# Designing a minibinder against a single-stranded DNA-binding protein

The target is a single-stranded DNA-binding protein from Eubacterium, possibly just one domain of it.

Target sequence: MLTNGVITHFEKLVGYRSKTYKAYFEKQDNSKNSKDGEKASHALFVAVPTLKELPFQNGDLIVIGKCSLKIDNTSEKAKSDSYRQLRNNCKVYTVSSVEPCLFGSKRMWHYELGCD

Starting binder, 94 residues: QTFTREQIRERQRIFRSLSDDEIRDVVENAYYKAFGPDVSPEALNSFSDSMVPRIREAVAGGRLLELLAESSDPELMRDILRSAAFFRWILRNQ

Backbone model:
Amino acid sequence: MLTNGVITHFEKLVGYRSKTYKAYFEKQDNSKNSKDGEKASHALFVAVPTLKELPFQNGDLIVIGKCSLKIDNTSEKAKSDSYRQLRNNCKVYTVSSVEPCLFGSKRMWHYELGCD
Amino acid sequence: QTFTREQIRERQRIFRSLSDDEIRDVVENAYYKAFGPDVSPEALNSFSDSMVPRIREAVAGGRLLELLAESSDPELMRDILRSAAFFRWILRNQ
């Protein structure tokens, strides 16, 4: 079923700084046995339209929707506490694959994210 | 495997909502994804020129599943069908 909206992306390598993106997303059934050309099994598929490179990397966090919670990097305790708060209050997905699709017609340009 | 009857009907609805040029974009994106962005224009155009009318005809006849079964590259065809939903969304949100 089609799903439209926004995601909040937390960029791991810059202290989980966050930004929202308009995105297509689809929750998926994991097929833990599929290795023979079936669609790769991820809990969440995300497609982000763009005309430029985006900073998505494996290990980053995705929350469906606009998330106002921020990771506080002012100390180790603040970071740990805010990270725990995020995970306790939101369904948090972790990016496990990133595929830039910046080819063909520009109206089709996007990133595909596999998230678990 | 893999596509339920409901999923095929949904894909048929999606493709009916797209113009031929939009279907071509979906098909060519899947081709680039499968074979890389440096494929020859001849190979790309040969594939899309044949595939767009085949999808149109299959959708009109309710035969999208047969099109998948008859495909010489079923993994690529499966990707085209699976990606139709998010590609329609992308095309409508430009």

The site spans a strand surface bearing the target's Tyr24, Phe45, Pro49 and His110, loops carrying Leu2, Asn4 and Phe103, and a helical stretch with Arg107 and Met108. The starting binder meets it with helices 2 and 5.

All structures and binding effects here are computed, not measured, and may be mistaken. Every mutation is in the binder, and each mutant is built from and compared with the reference, the best design so far.

## 1. E10A/V26A/R82E

Q: What does E10A/V26A/R82E do to the starting design?

A: The mutant is far less likely to bind, by the model. It has no reliable pose, so its contacts cannot be read. Beforehand, the binder's Glu10 and Val26 only graze the target and its Arg82 has no stable partner. Lost helix packing or the charge reversal might matter, but the contacts leave the cause open.

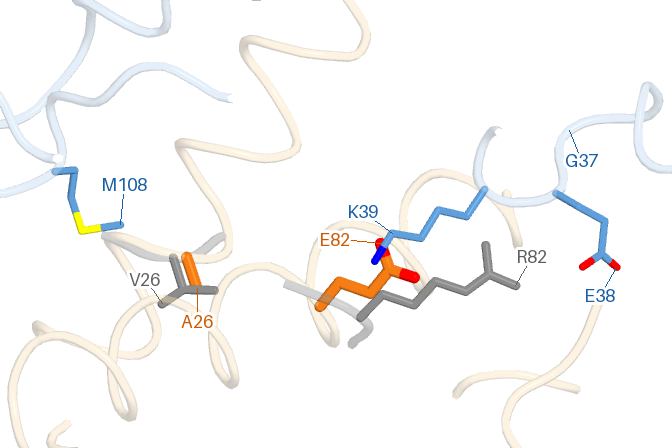
R82E and V26A overlaid on the earlier pose near target Gly37, Glu38, Lys39 and Met108, with old side chains gray, new ones orange and target residues blue. In every panel, a dashed line is a polar contact in that particular model; the text goes by what most predictions agree on, which may be fewer bonds.

## 2. N29S/F35Y

Q: How does N29S/F35Y, in helix 2, compare?

A: Predicted binding is about the same, and the reference stays. The binder's Ser29 rests against target Met108 just as Asn29 does, so either small polar side chain seems adequate for that contact. Position 35 has no lasting contact with or without the added hydroxyl.

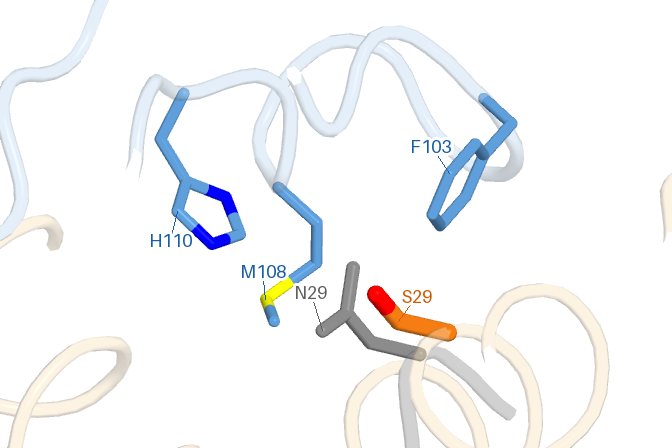
N29S beside target Phe103, Met108 and His110.

## 3. E75L/R78Q

Q: What follows from removing two helix 5 charges with E75L/R78Q?

A: The model finds binding about as likely as before, so neither mutation is kept. Neither position engages the target steadily in either form. A salt bridge appears between binder Arg11 and target Glu26, without a net benefit.

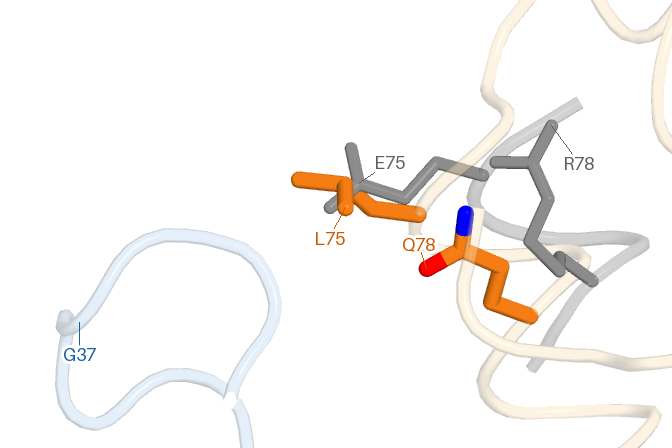
E75L and R78Q near target Gly37.

## 4. R82D/F87L/W89T

Q: How does helix 5 respond to R82D/F87L/W89T?

A: This mutant is less likely to bind, by the model, and is dropped. The binder's Trp89 covers target Asn4, Ala23, Tyr24 and Pro49 and hydrogen-bonds to Asn4, whereas the small Thr89 reaches only Tyr24. Binder Leu87 keeps target Met108 but loses His110, and position 82 remains unpaired. Reduced nonpolar coverage is a plausible cause, though no single mutation is isolated.

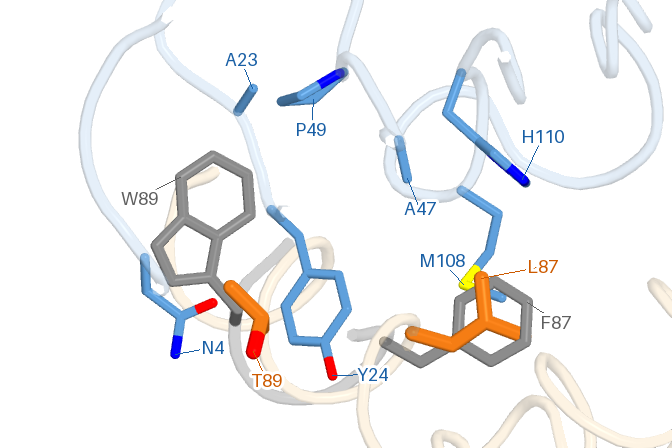
W89T and F87L among target Asn4, Tyr24, Pro49, Met108 and His110.

## 5. R82Q/W89H/L91G

Q: And R82Q/W89H/L91G?

A: By the model, binding becomes less likely, and the reference stands. The binder's His89, smaller and more polar than tryptophan, retains only target Tyr24. Its Gly91 lacks the side chain that Leu91 lays against target Arg107 and Met108, and may loosen the helix. A new contact between binder Gln82 and target Phe45 apparently cannot compensate.

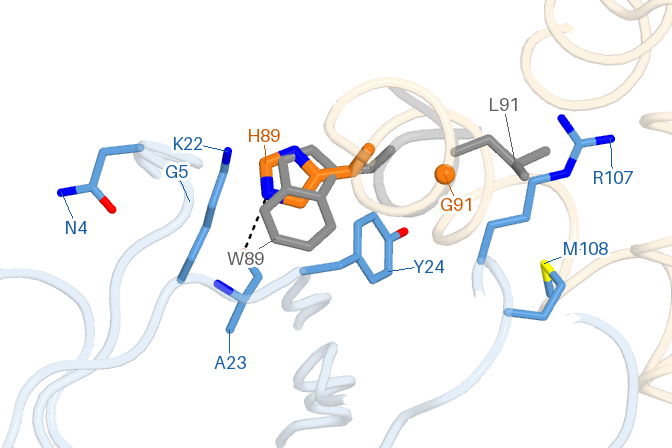
W89H and L91G near target Asn4, Tyr24, Arg107 and Met108.

## 6. Q1S/N29Q/W89F

Q: What is the effect of Q1S/N29Q/W89F?

A: The mutant is more likely to bind, by the model, and becomes the reference. The binder's Phe89 covers the same four target residues as tryptophan without the hydrogen bond to Asn4, suggesting that the hydrophobic ring is what counts. Binder Gln29, one methylene longer than asparagine, keeps target Met108 while reaching Phe103 and hydrogen-bonding to its backbone. Binder Ser1 merely brushes target Asp36. All three are carried forward and share the credit.

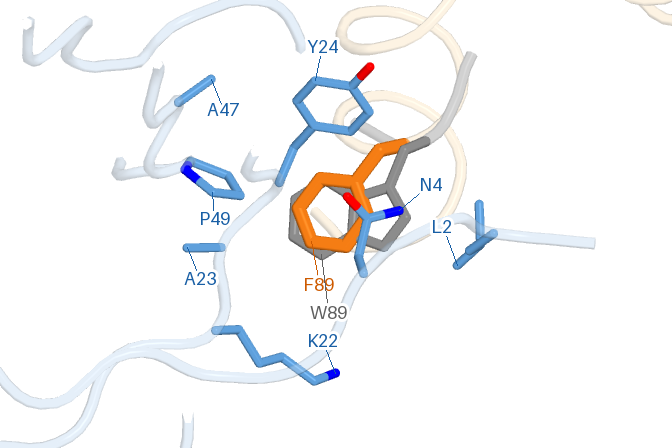
W89F among target Asn4, Ala23, Tyr24 and Pro49.

## 7. S1Q/Q29N/Q94R

Q: S1Q/Q29N/Q94R reverses two mutations and changes the last residue. What results?

A: Binding is less likely in the model, so the reference holds. The binder's shorter Asn29 loses the hydrogen bond to target Phe103 and hardly reaches its neighbors. Binder Arg94 still lies against target Arg107, bringing like charges together, but lacks Gln94's hydrogen bonds to the backbone of target Arg107 and Trp109. Either loss could contribute.

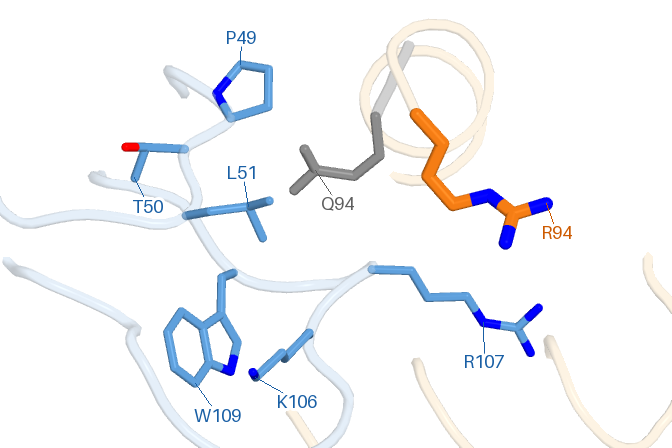
Q94R near target Pro49, Lys106, Arg107 and Trp109.

## 8. E70K/S71A

Q: What about E70K/S71A, in helix 4 and the following loop?

A: The predicted chance of binding hardly moves, and the pair is set aside. Neither position has a stable target contact before or after, which may explain why even a charge reversal passes unnoticed.

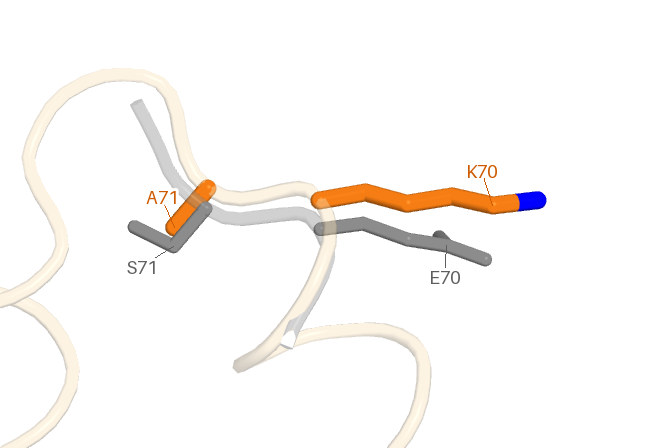
E70K and S71A, with no target residue close enough to draw.

## 9. Q29F/Q94W

Q: How do two aromatic rings, Q29F/Q94W, fare?

A: The model makes this mutant much less likely to bind, and it is discarded. The binder's Phe29 touches target Cys101, Phe103, Met108 and His110, but its ring cannot replace the hydrogen bond to the backbone. Binder Trp94 moves to target Pro49 and Thr50, giving up its own hydrogen bonds. The binder's Lys33 also loses its salt bridge to target Glu99. Extra nonpolar contact seems a poor trade for these polar links.

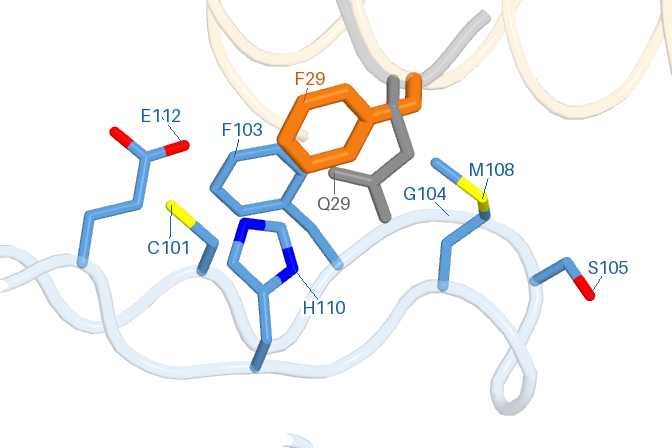
Q29F among target Cys101, Phe103, Met108 and His110.

## 10. T2G/R13E/P37V

Q: Where does T2G/R13E/P37V leave the design?

A: It is more likely to bind, by the model, and all three mutations enter the reference. In the loop after helix 2, the binder's Val37 settles against target Phe103, which Pro37 only skims. A branched nonpolar side chain suits that ring and may account for the gain. However, binder Gln94 also picks up target Thr50 and Leu51, and positions 2 and 13, though without steady contacts, could act indirectly.

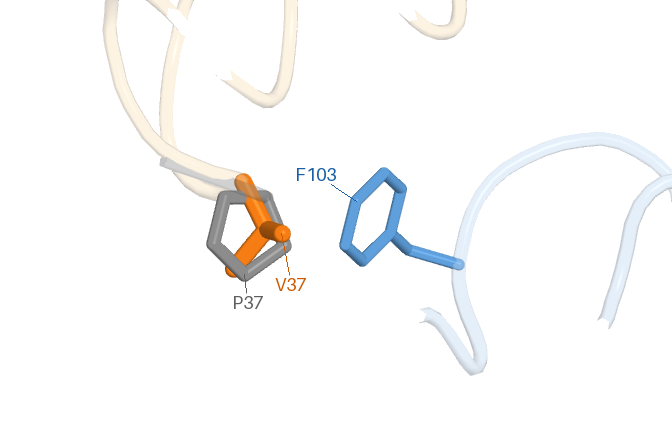
P37V next to target Phe103.

## 11. E75D/L91I

Q: Do the conservative swaps E75D/L91I matter?

A: Modelled binding is essentially level, and the reference is unchanged. The binder's Ile91 meets target Arg107 and Met108 as leucine does, while its Asp75 is no longer beside the like charge of target Asp36. The pose shifts: binder Arg11 pairs with target Glu26, but binder Phe86 leaves target Phe45 and Glu112. Gains and losses may cancel.

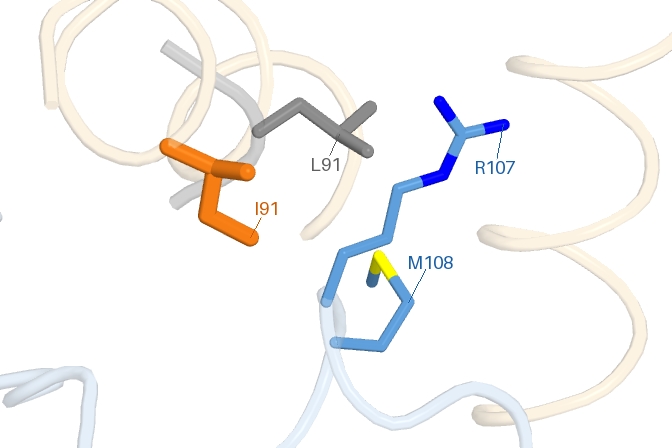
L91I beside target Arg107 and Met108.

## 12. Q29Y/I90M

Q: What happens with Q29Y/I90M?

A: Binding is far less likely, by the model, and neither mutation survives. The binder's Tyr29 hydrogen-bonds to target His110 and Glu112 instead of the Phe103 backbone, while its Met90 keeps isoleucine's partners. Binder Phe87 loses target His110, as it does with Q29F, although binder Phe86 gains it. A ring at 29 may crowd this spot, but a cost from I90M cannot be excluded.

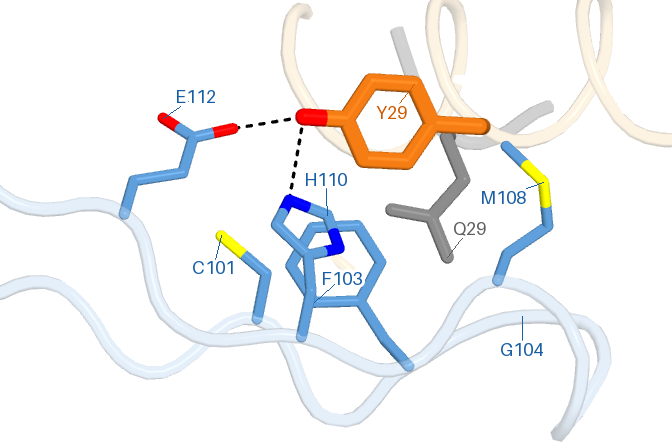
Q29Y among target Phe103, Met108, His110 and Glu112.

## 13. D21T/E22M/L91P

Q: How is D21T/E22M/L91P received?

A: The modelled likelihood of binding falls sharply, so the reference remains. The binder's Pro91 abandons target Arg107 and Met108, and proline may distort helix 5. Binder Thr21 loses the backbone hydrogen bond that Asp21 makes with target Arg107, and two acids vanish from near that positive charge. The pose shifts too, so the blame is hard to divide.

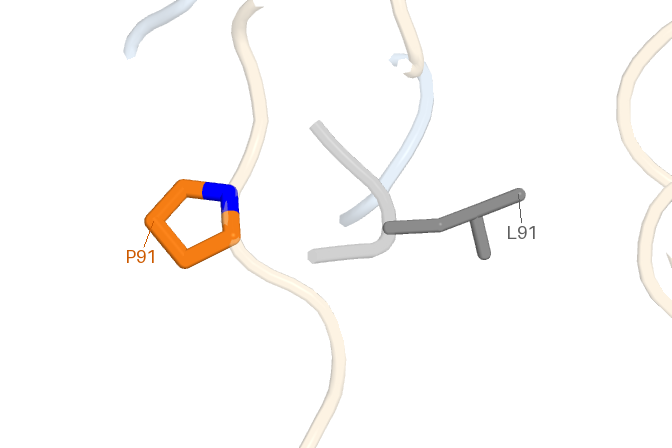
L91P with the old binder overlaid on the new pose and no target residue near enough to draw.

## 14. E70K/F87L

Q: What comes of pairing two earlier mutations as E70K/F87L?

A: By the model, this mutant is more likely to bind, and it takes over as the reference. The binder's Leu87 keeps target Met108 and releases His110, while its Lys70 has no steady partner. The pose shifts, adding salt bridges from binder Arg11 to target Glu26 and from binder Glu22 to target Arg107, though binder Phe86 leaves target Phe45. The smaller leucine may allow this reseating. That is uncertain, since F87L also appears in the fourth mutant, where its companions may have masked any benefit.

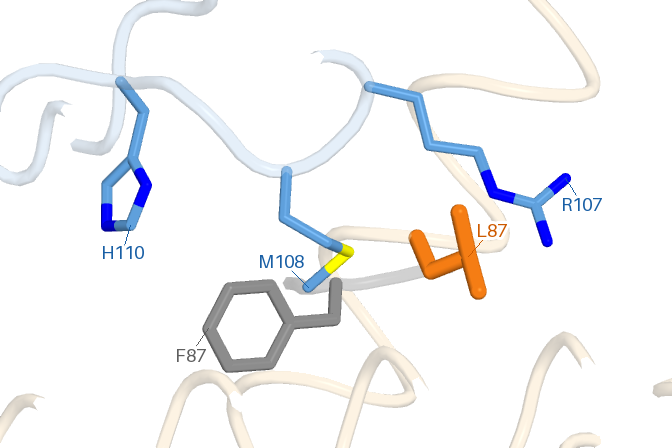
F87L near target Arg107, Met108 and His110.

## 15. E28Q/L68Y/S83G

Q: How does E28Q/L68Y/S83G measure up?

A: The model sees no real difference, and the mutations are not adopted. Binder positions 28 and 68 make no lasting contact, and position 83 only grazes target Met108 as either serine or glycine. Small rearrangements around target Cys101 bring no net gain.

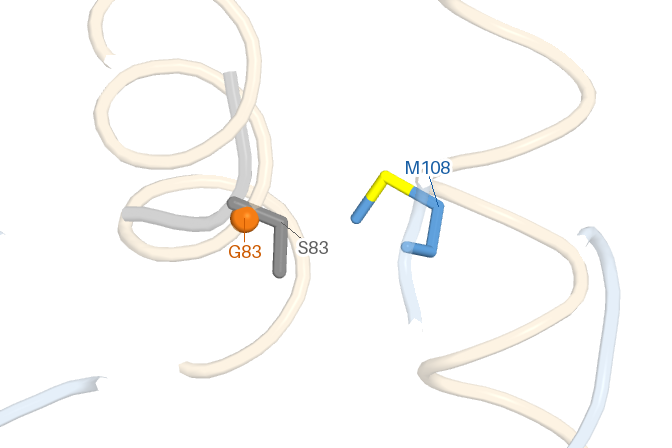
S83G near target Met108.

## 16. R11L/R82H/F89M

Q: What does R11L/R82H/F89M do?

A: It leaves the design much less likely to bind, by the model, and is rejected. In the reference, binder Arg11 and Arg82 both form salt bridges with target Glu26, and Arg82 also engages target Gln28 and Phe45. Leu11 and His82 lose all of these. The binder's flexible Met89 keeps target Asn4 and Tyr24 but misses Lys22, Ala23 and Pro49. Lost charge pairing and the missing ring probably both contribute.

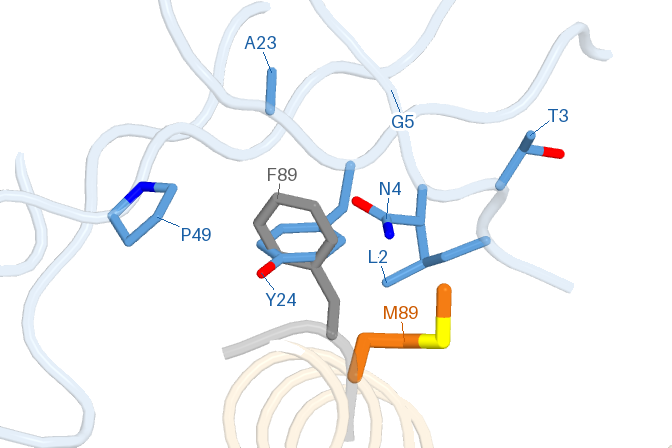
F89M among target Asn4, Ala23, Tyr24 and Pro49.

## What this target wants

The best design is the fourteenth mutant, which carries Q1S/T2G/R13E/N29Q/P37V/E70K/F87L/W89F. By the model, it is far more likely to bind than the starting design, and its interface is predicted with confidence.

Final sequence: SGFTREQIRERQEIFRSLSDDEIRDVVEQAYYKAFGVDVSPEALNSFSDSMVPRIREAVAGGRLLELLAKSSDPELMRDILRSAAFLRFILRNQ

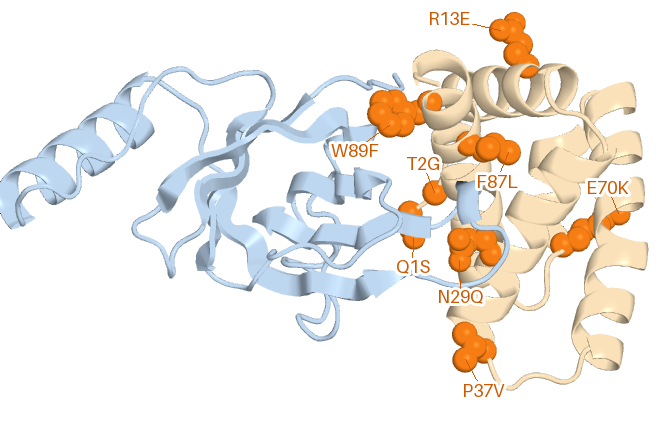
The whole final complex, with the target pale blue, the binder pale orange and side chains that differ from the start as orange spheres.

The predictions favor a hydrophobic face on binder helix 5. Phe89 lies over target Asn4, Ala23, Tyr24 and Pro49, Phe86 spans target Tyr24 to His110, and Leu87 meets target Met108. Leucine or isoleucine suits binder position 91.

Around target Phe103, they favor glutamine at binder position 29, long enough to hydrogen-bond to the backbone, with binder Tyr32 and Val37 against the ring. Complementary charges complete the interface: binder Arg11 and Arg82 with target Glu26, binder Glu22 and Asp25 with target Arg107, and binder Lys33 with target Glu112.

The predictions argue against aromatic rings at binder position 29, threonine, histidine or methionine at 89, glycine or proline at 91, and replacing Arg82 or Gln94. Each of these comes with other mutations, so the warnings are inferences from combinations.